# A nanobody against an AraC-family helix-turn-helix domain

The target, a helix-turn-helix domain from an AraC-family regulator of Pseudomonadota, presents helices rich in methionine and aromatic side chains, bordered by charged residues and short loops. A binder must cover this uneven, greasy surface while satisfying the polar groups it buries.

Target sequence: MQELAERINMTERTLARYSQKELGMSLHEWRQRLKVMKAMTMLNQGKTIESIAFDLGYASASAFIYMFKRWMGFTPDQFRKLYQ

Starting nanobody: QVQLVESGGGLVQAGGSLRLSCAASGRTFGIFIMGWFRQAQGKEREFVATILTYVPLIYYTNSVKGRFTISRDDATNTVYLQMNSLKPEDTAIYYCAASTSLNFGRAHTENLYAYWGQGTQVTVSS

Here is the predicted structure of the unmutated complex.
Amino acid sequence: MQELAERINMTERTLARYSQKELGMSLHEWRQRLKVMKAMTMLNQGKTIESIAFDLGYASASAFIYMFKRWMGFTPDQFRKLYQ
Amino acid sequence: QVQLVESGGGLVQAGGSLRLSCAASGRTFGIFIMGWFRQAQGKEREFVATILTYVPLIYYTNSVKGRFTISRDDATNTVYLQMNSLKPEDTAIYYCAASTSLNFGRAHTENLYAYWGQGTQVTVSS
């Protein structure tokens, strides 16, 4: 997470122009991936599903769980059990 | 695009070891999952091991657990497969693969991976 964030030290508008060439994906897609990556870090730190959902701007824990599973292929709880 | 180059294959006696390397170059910023697949003569290509590069989450096929270790060097964008206690049934062409997906739950499936190396032959004699 930190490495990618440091490499993308640009305004959102500037990043959108370069992200397709440099990253191979849209800015919207990158922002979603960054949220998932932040979520993984917070899960590894032992934060609760509810606090992660709140910190990342989701309306509910269920909304966060749905998003995380869609991107990762398993729930946040399953991720925590797999990652030691 | 992304280019993957495998190395480290060869001929080894049963019980021996080999270390495969896969160097990734090009647009590697969007690569989150890297893995190894293998294809024995006359068989379908099968999953061996995979690693999520951002957080080192690892998964192995059952037949290699305890014998193979996947690892990554972030500085060189290189993934390794340390293969110990090799058996004749490990003989195959080994392919490195890379994905822009974060869907580690599907990391054992070939269609998750957009980029593939040319393969390196591993032959284990009895």

All structures and binding effects here are computational predictions, not experimental measurements. Numbering is sequential along each chain, rather than by an antibody scheme.

Initially, the binder's CDR1 loop lies against target Trp30, Arg33 and Met37. CDR2 covers target Met40 and Phe79 through Tyr83, while CDR3 hydrogen-bonds to the backbone of target Trp71 and Met72. Each variant is built on and compared with the template, the best design so far.

## Y54F+L102K

The Y54F+L102K variant's predicted affinity falls sharply. In the template, binder Tyr54 rests on target Met37, and binder Leu102 on target Arg33 and Val36. The variant has no reliable pose. Placing lysine beside an arginine may be costly, though the lost tyrosine hydroxyl could also matter.

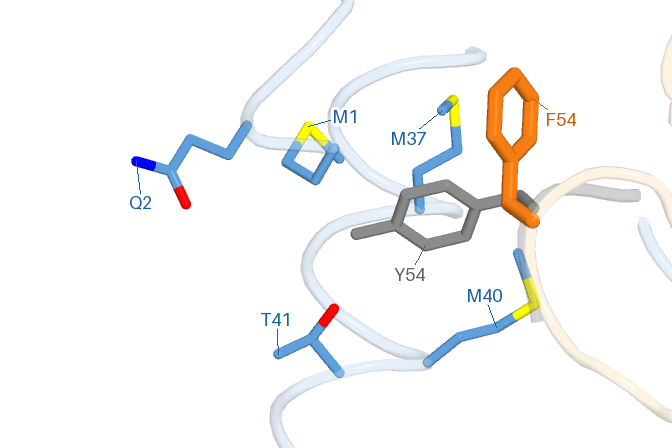
Y54F near target Met37, Met40 and Thr41, laid onto the template's pose, with the old side chain gray, the new orange and target residues blue. Dashes in these pictures mark polar contacts in a single prediction; the discussion ignores those that don't recur across predictions.

## F29W+F32L+G105F

F29W+F32L+G105F is likely a major setback, and no convincing complex emerges. Leucine may underfill the space that binder Phe32 occupies against target Trp30, Arg33 and Met37, but the two accompanying rings prevent a firm assignment.

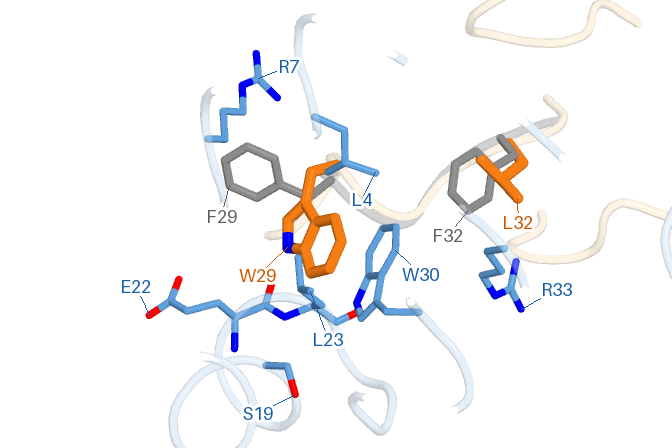
F29W and F32L, laid onto the template's pose, near target Leu23, Trp30 and Arg33.

## F29Y+V55G

Swapping in F29Y+V55G should leave an equally good binder, so the template stands. Binder position 29 goes from grazing target Trp30 to meeting target Thr14 and Tyr18. Glycine gives up valine's contacts with target Met40 and Tyr83, while binder Thr53 gains a backbone hydrogen bond to target Arg7. Gains and losses may cancel.

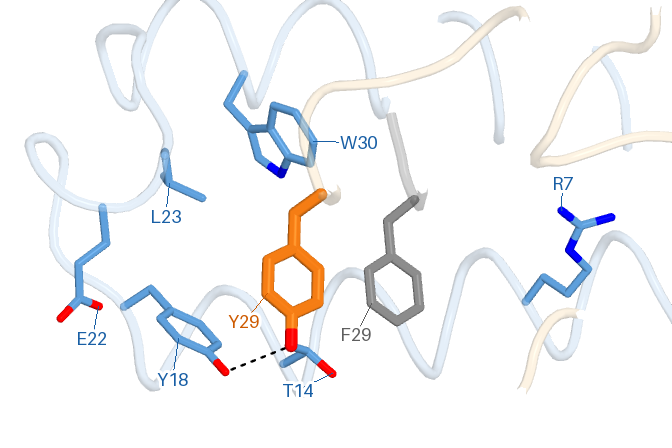
F29Y among target Thr14, Tyr18 and Trp30.

## L52W+L102Y+F104E

L52W+L102Y+F104E probably brings a large loss of affinity, and its placement is uncertain. Larger rings replace the binder's leucines against target Met40 and Val36, and a charge replaces the ring against target Phe74. Crowding or buried charge could be responsible.

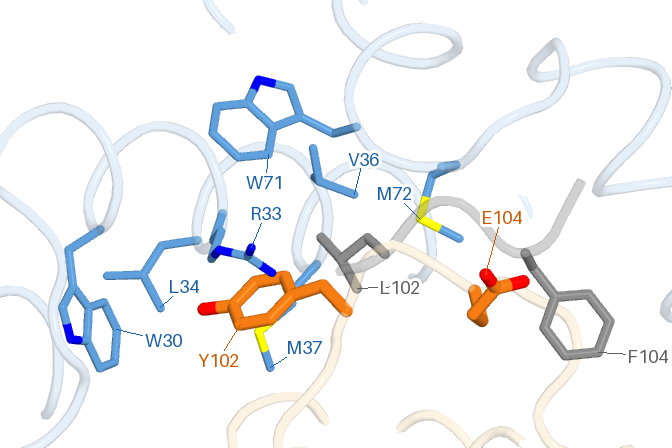
L102Y and F104E near target Arg33, Val36, Trp71 and Met72.

## F29L+F32W

The F29L+F32W variant's computed affinity is maintained, and the template stays. Binder Leu29 finds target Leu23, while binder Trp32 keeps phenylalanine's partners, target Trp30, Arg33 and Met37. This patch seems to accept a larger aromatic face.

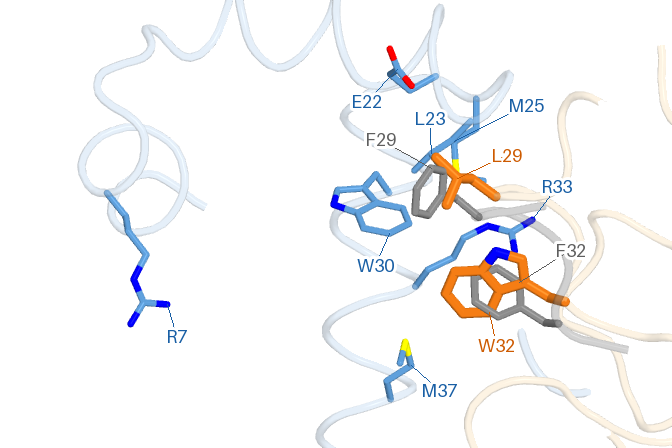
F32W and F29L beside target Leu23, Trp30, Arg33 and Met37.

## G30I+V55N+G105Y

G30I+V55N+G105Y is likely an improvement and becomes the template. Binder Asn55 retains valine's contact with target Met40 and adds hydrogen bonds to target Tyr83. Binder Tyr105 keeps glycine's backbone bond to target Met72 and now covers target Gly73 and Phe74. Binder Ile30 makes only glancing contacts, although neighboring Phe29 settles onto target Trp30. Any of these could contribute.

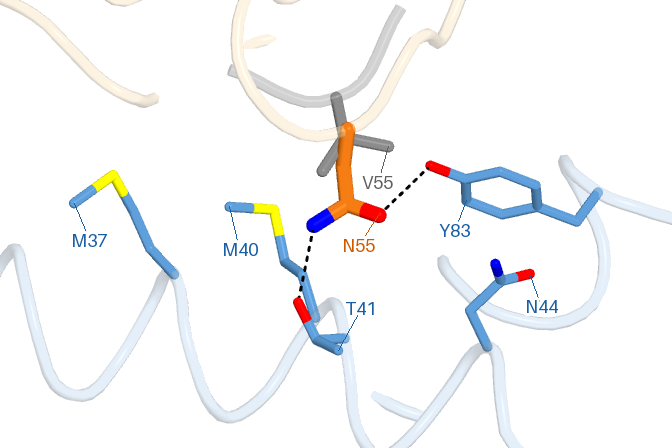
V55N beside target Met40 and Tyr83.

## F29W+L102M

Swapping in F29W+L102M is expected to strengthen binding, and both swaps carry forward. Binder Trp29 stays on target Trp30 and hydrogen-bonds to the backbone of target Glu22 and Leu23, using an indole NH that phenylalanine lacks. Binder Met102 keeps leucine's contacts with target Arg33, Val36 and Trp71 and also reaches Met72, plausibly because its unbranched chain bends to fit.

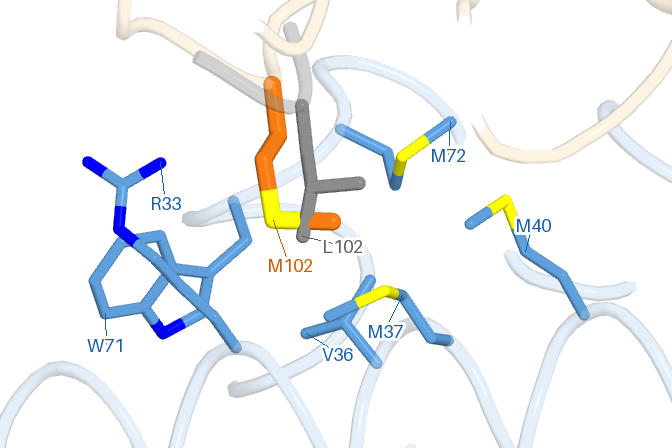
L102M among target Arg33, Val36, Trp71 and Met72.

## Y54W+P56D+N103I

Y54W+P56D+N103I probably loses much affinity, and no dependable pose is found. The swaps enlarge the binder's ring on target Met37, exchange a loop-stiffening proline near target Tyr83 for a charge, and put a branched side chain where CDR3 pairs with target Trp71. Their effects cannot be separated.

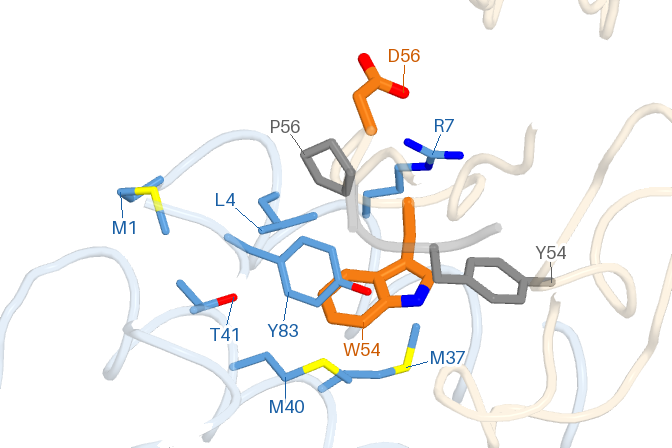
Y54W and P56D near target Met37, Met40 and Tyr83.

## N103H+Y105I

The N103H+Y105I variant's predicted affinity decreases. Both binder positions keep their backbone bonds and packing along target Trp71 through Phe74. Farther away, binder Leu57 leaves target Tyr83 and binder Met102 leaves target Trp71, suggesting a shifted fit.

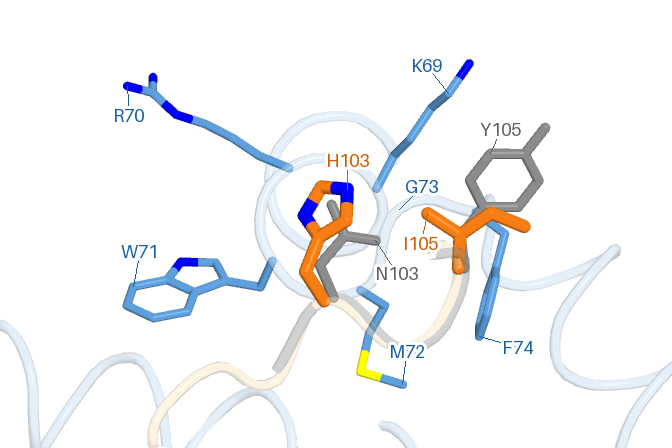
N103H and Y105I along target Trp71, Met72, Gly73 and Phe74.

## R27H+I30L

R27H+I30L is likely a wash and is not adopted. Binder His27 loses arginine's hydrogen bond to the backbone of target Lys21, and binder position 30 moves from target Met25 to Gly24. This edge of the interface appears forgiving.

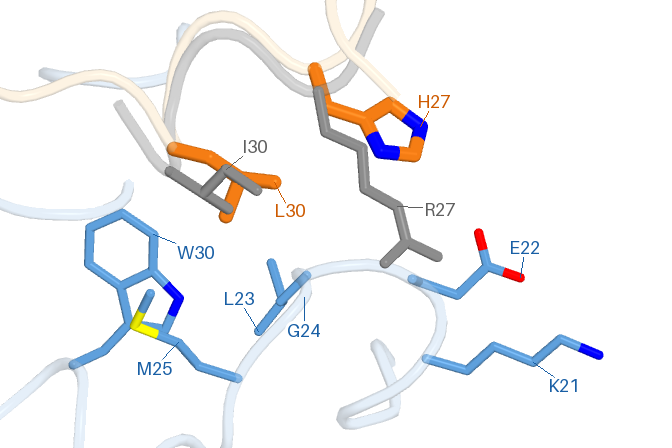
I30L and R27H near target Lys21, Glu22, Gly24 and Met25.

## F32Y+N55G

Swapping in F32Y+N55G is predicted to weaken binding. Binder Tyr32 keeps target Arg33 but loses Trp30 and Met37, perhaps because its hydroxyl fits poorly there. Binder Gly55 surrenders asparagine's contacts with target Met40 and Tyr83. Since an earlier variant tolerates that glycine, suspicion leans toward the tyrosine.

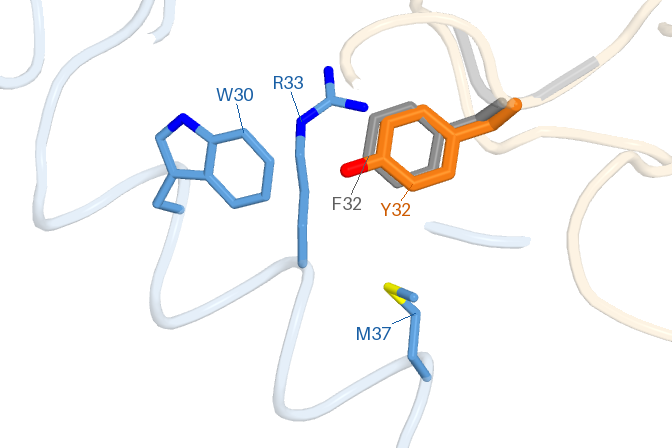
F32Y beside target Trp30, Arg33 and Met37.

## L57I+H108T

L57I+H108T probably gains affinity and becomes the template. Binder Ile57 touches the same target residues as leucine, Phe79, Leu82 and Tyr83, and binder position 108 makes no lasting contact before or after. These contacts do not explain the gain, but binder Leu52 now reaches target Phe79 and binder Phe104 reaches target Leu82, hinting at closer seating.

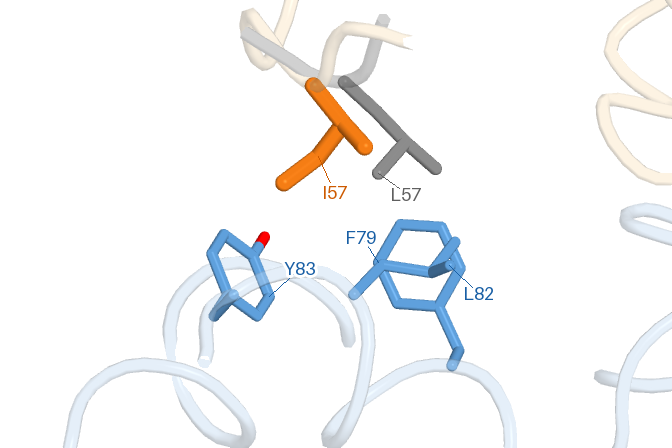
L57I against target Phe79, Leu82 and Tyr83.

## N103D+Y105Q

The N103D+Y105Q variant's modelled affinity declines. The backbone bonds survive, and binder Gln105 still lies on target Gly73 and Phe74. However, binder Asp103 loses asparagine's packing on target Met72, and binder Phe104 leaves target Leu82. Greater polarity may suit this greasy patch poorly.

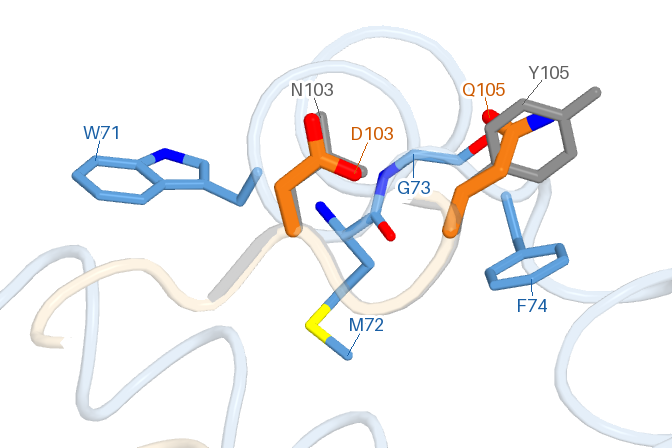
Y105Q and N103D along target Trp71 through Phe74.

## N103Q+Y105N

N103Q+Y105N is likely a setback. Binder Gln103 gains a hydrogen bond to the backbone of target Arg70 but stops packing on target Met72. Binder Asn105 loses its backbone bond to that methionine, and binder Phe104 again leaves target Leu82. The new bond apparently cannot repay these losses.

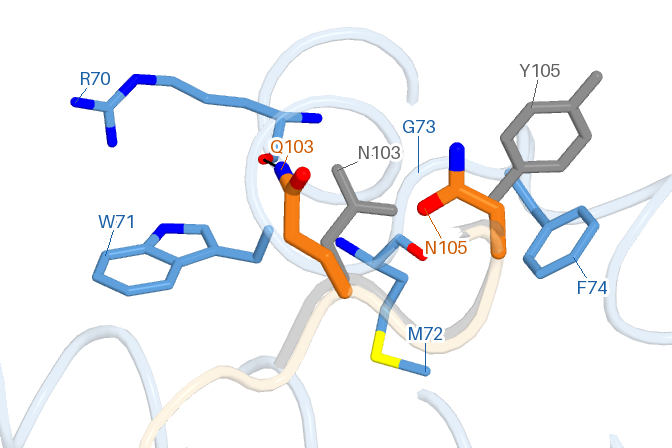
N103Q and Y105N near target Arg70, Trp71, Met72 and Phe74.

## N55I+I57L

Swapping in N55I+I57L should leave a weaker binder. Binder Ile55 adds target Tyr83 to its Met40 contact, while restored Leu57 loses that tyrosine. Binder Tyr54 gains target Met40 and Thr41, but binder Leu52, Met102 and Phe104 lose target Phe79, Met72 and Leu82, respectively. Local gains seem to come at the expense of the wider fit.

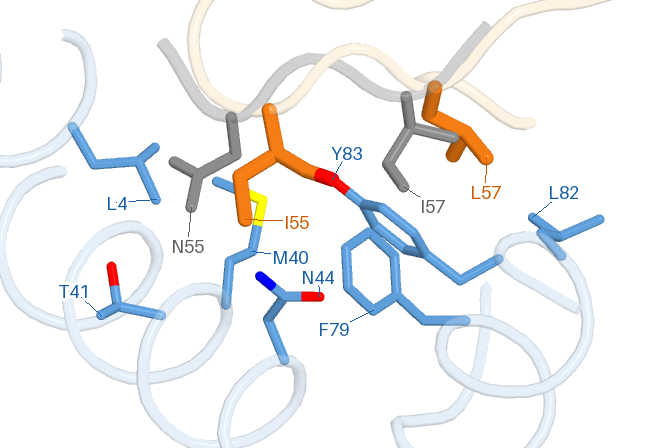
N55I and I57L near target Met40, Phe79, Leu82 and Tyr83.

## R27Y+F32Y+Y105F

R27Y+F32Y+Y105F probably loses affinity. Binder Phe105 preserves tyrosine's contacts, while binder Tyr27 trades the hydrogen bond to target Lys21 for packing on target Leu23. Binder Tyr32 again loses target Trp30 and Met37, and binder Trp29 and Ile30 also shed contacts, pointing toward a disturbed CDR1.

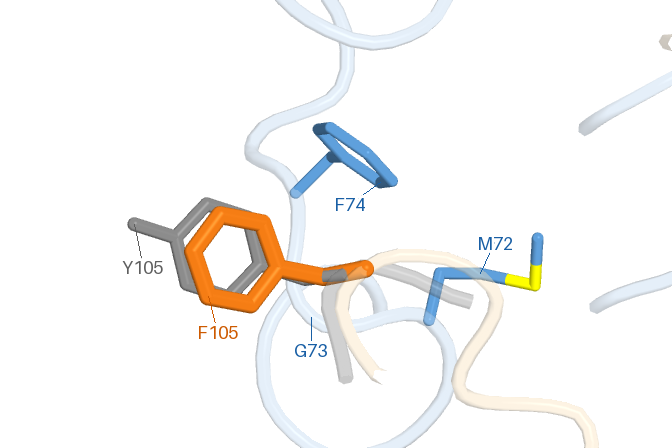
Y105F against target Met72, Gly73 and Phe74.

## F104Y+Y105L

The F104Y+Y105L variant's predicted affinity drops. Both binder positions keep their backbone bonds to target Met72 and their contact with target Phe74, but binder Tyr104 loses target Leu82. The added hydroxyl, the missing ring at 105, or both may loosen the fit.

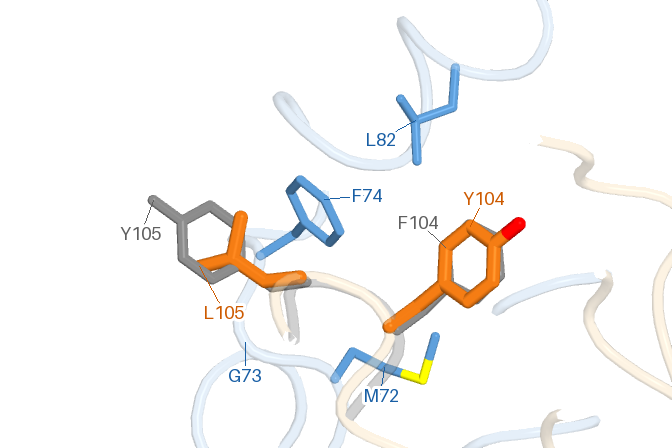
Y105L and F104Y near target Met72, Phe74 and Leu82.

## What this target wants from a binder

The best design carries F29W+G30I+V55N+L57I+L102M+G105Y+H108T. It has a confidently modelled interface and is predicted to bind far better than the starting nanobody.

Final nanobody: QVQLVESGGGLVQAGGSLRLSCAASGRTWIIFIMGWFRQAQGKEREFVATILTYNPIIYYTNSVKGRFTISRDDATNTVYLQMNSLKPEDTAIYYCAASTSMNFYRATTENLYAYWGQGTQVTVSS

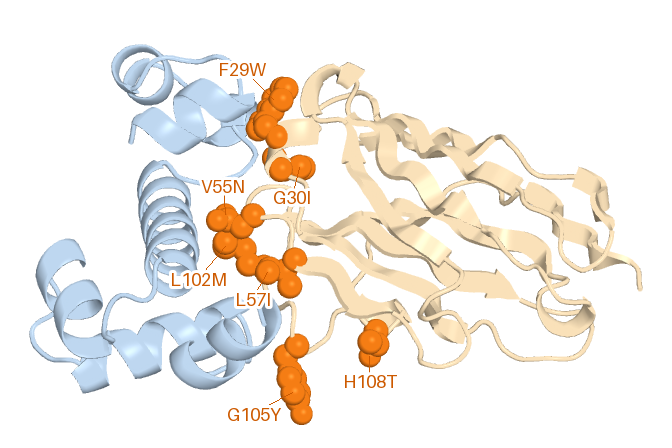
The final complex, with the target pale blue, the binder pale orange and side chains that differ from the start as orange spheres.

The predictions favor broad nonpolar packing anchored by backbone hydrogen bonds, although the swaps come in groups and individual preferences remain inferences. In the binder's CDR1, Trp29 both covers target Trp30 and bonds to the nearby backbone. Binder position 32 suits phenylalanine, or apparently tryptophan, against target Trp30, Arg33 and Met37, whereas positions 27 and 30 seem more permissive.

In CDR2, the favored set is Leu52 and Ile57 around target Phe79, Tyr54 on target Met37, and compact Asn55 on target Met40. In CDR3, flexible Met102 fits between target Val36 and Met72. Binder Asn103, Phe104 and Tyr105 pair with the backbone of target Trp71 and Met72, while the two rings cover target Phe74.

The predictions argue against tyrosine at binder position 32, charge at 102 through 104, and replacing Asn103, Phe104 or Tyr105. Above all, they disfavor new local contacts that cost packing elsewhere across the site.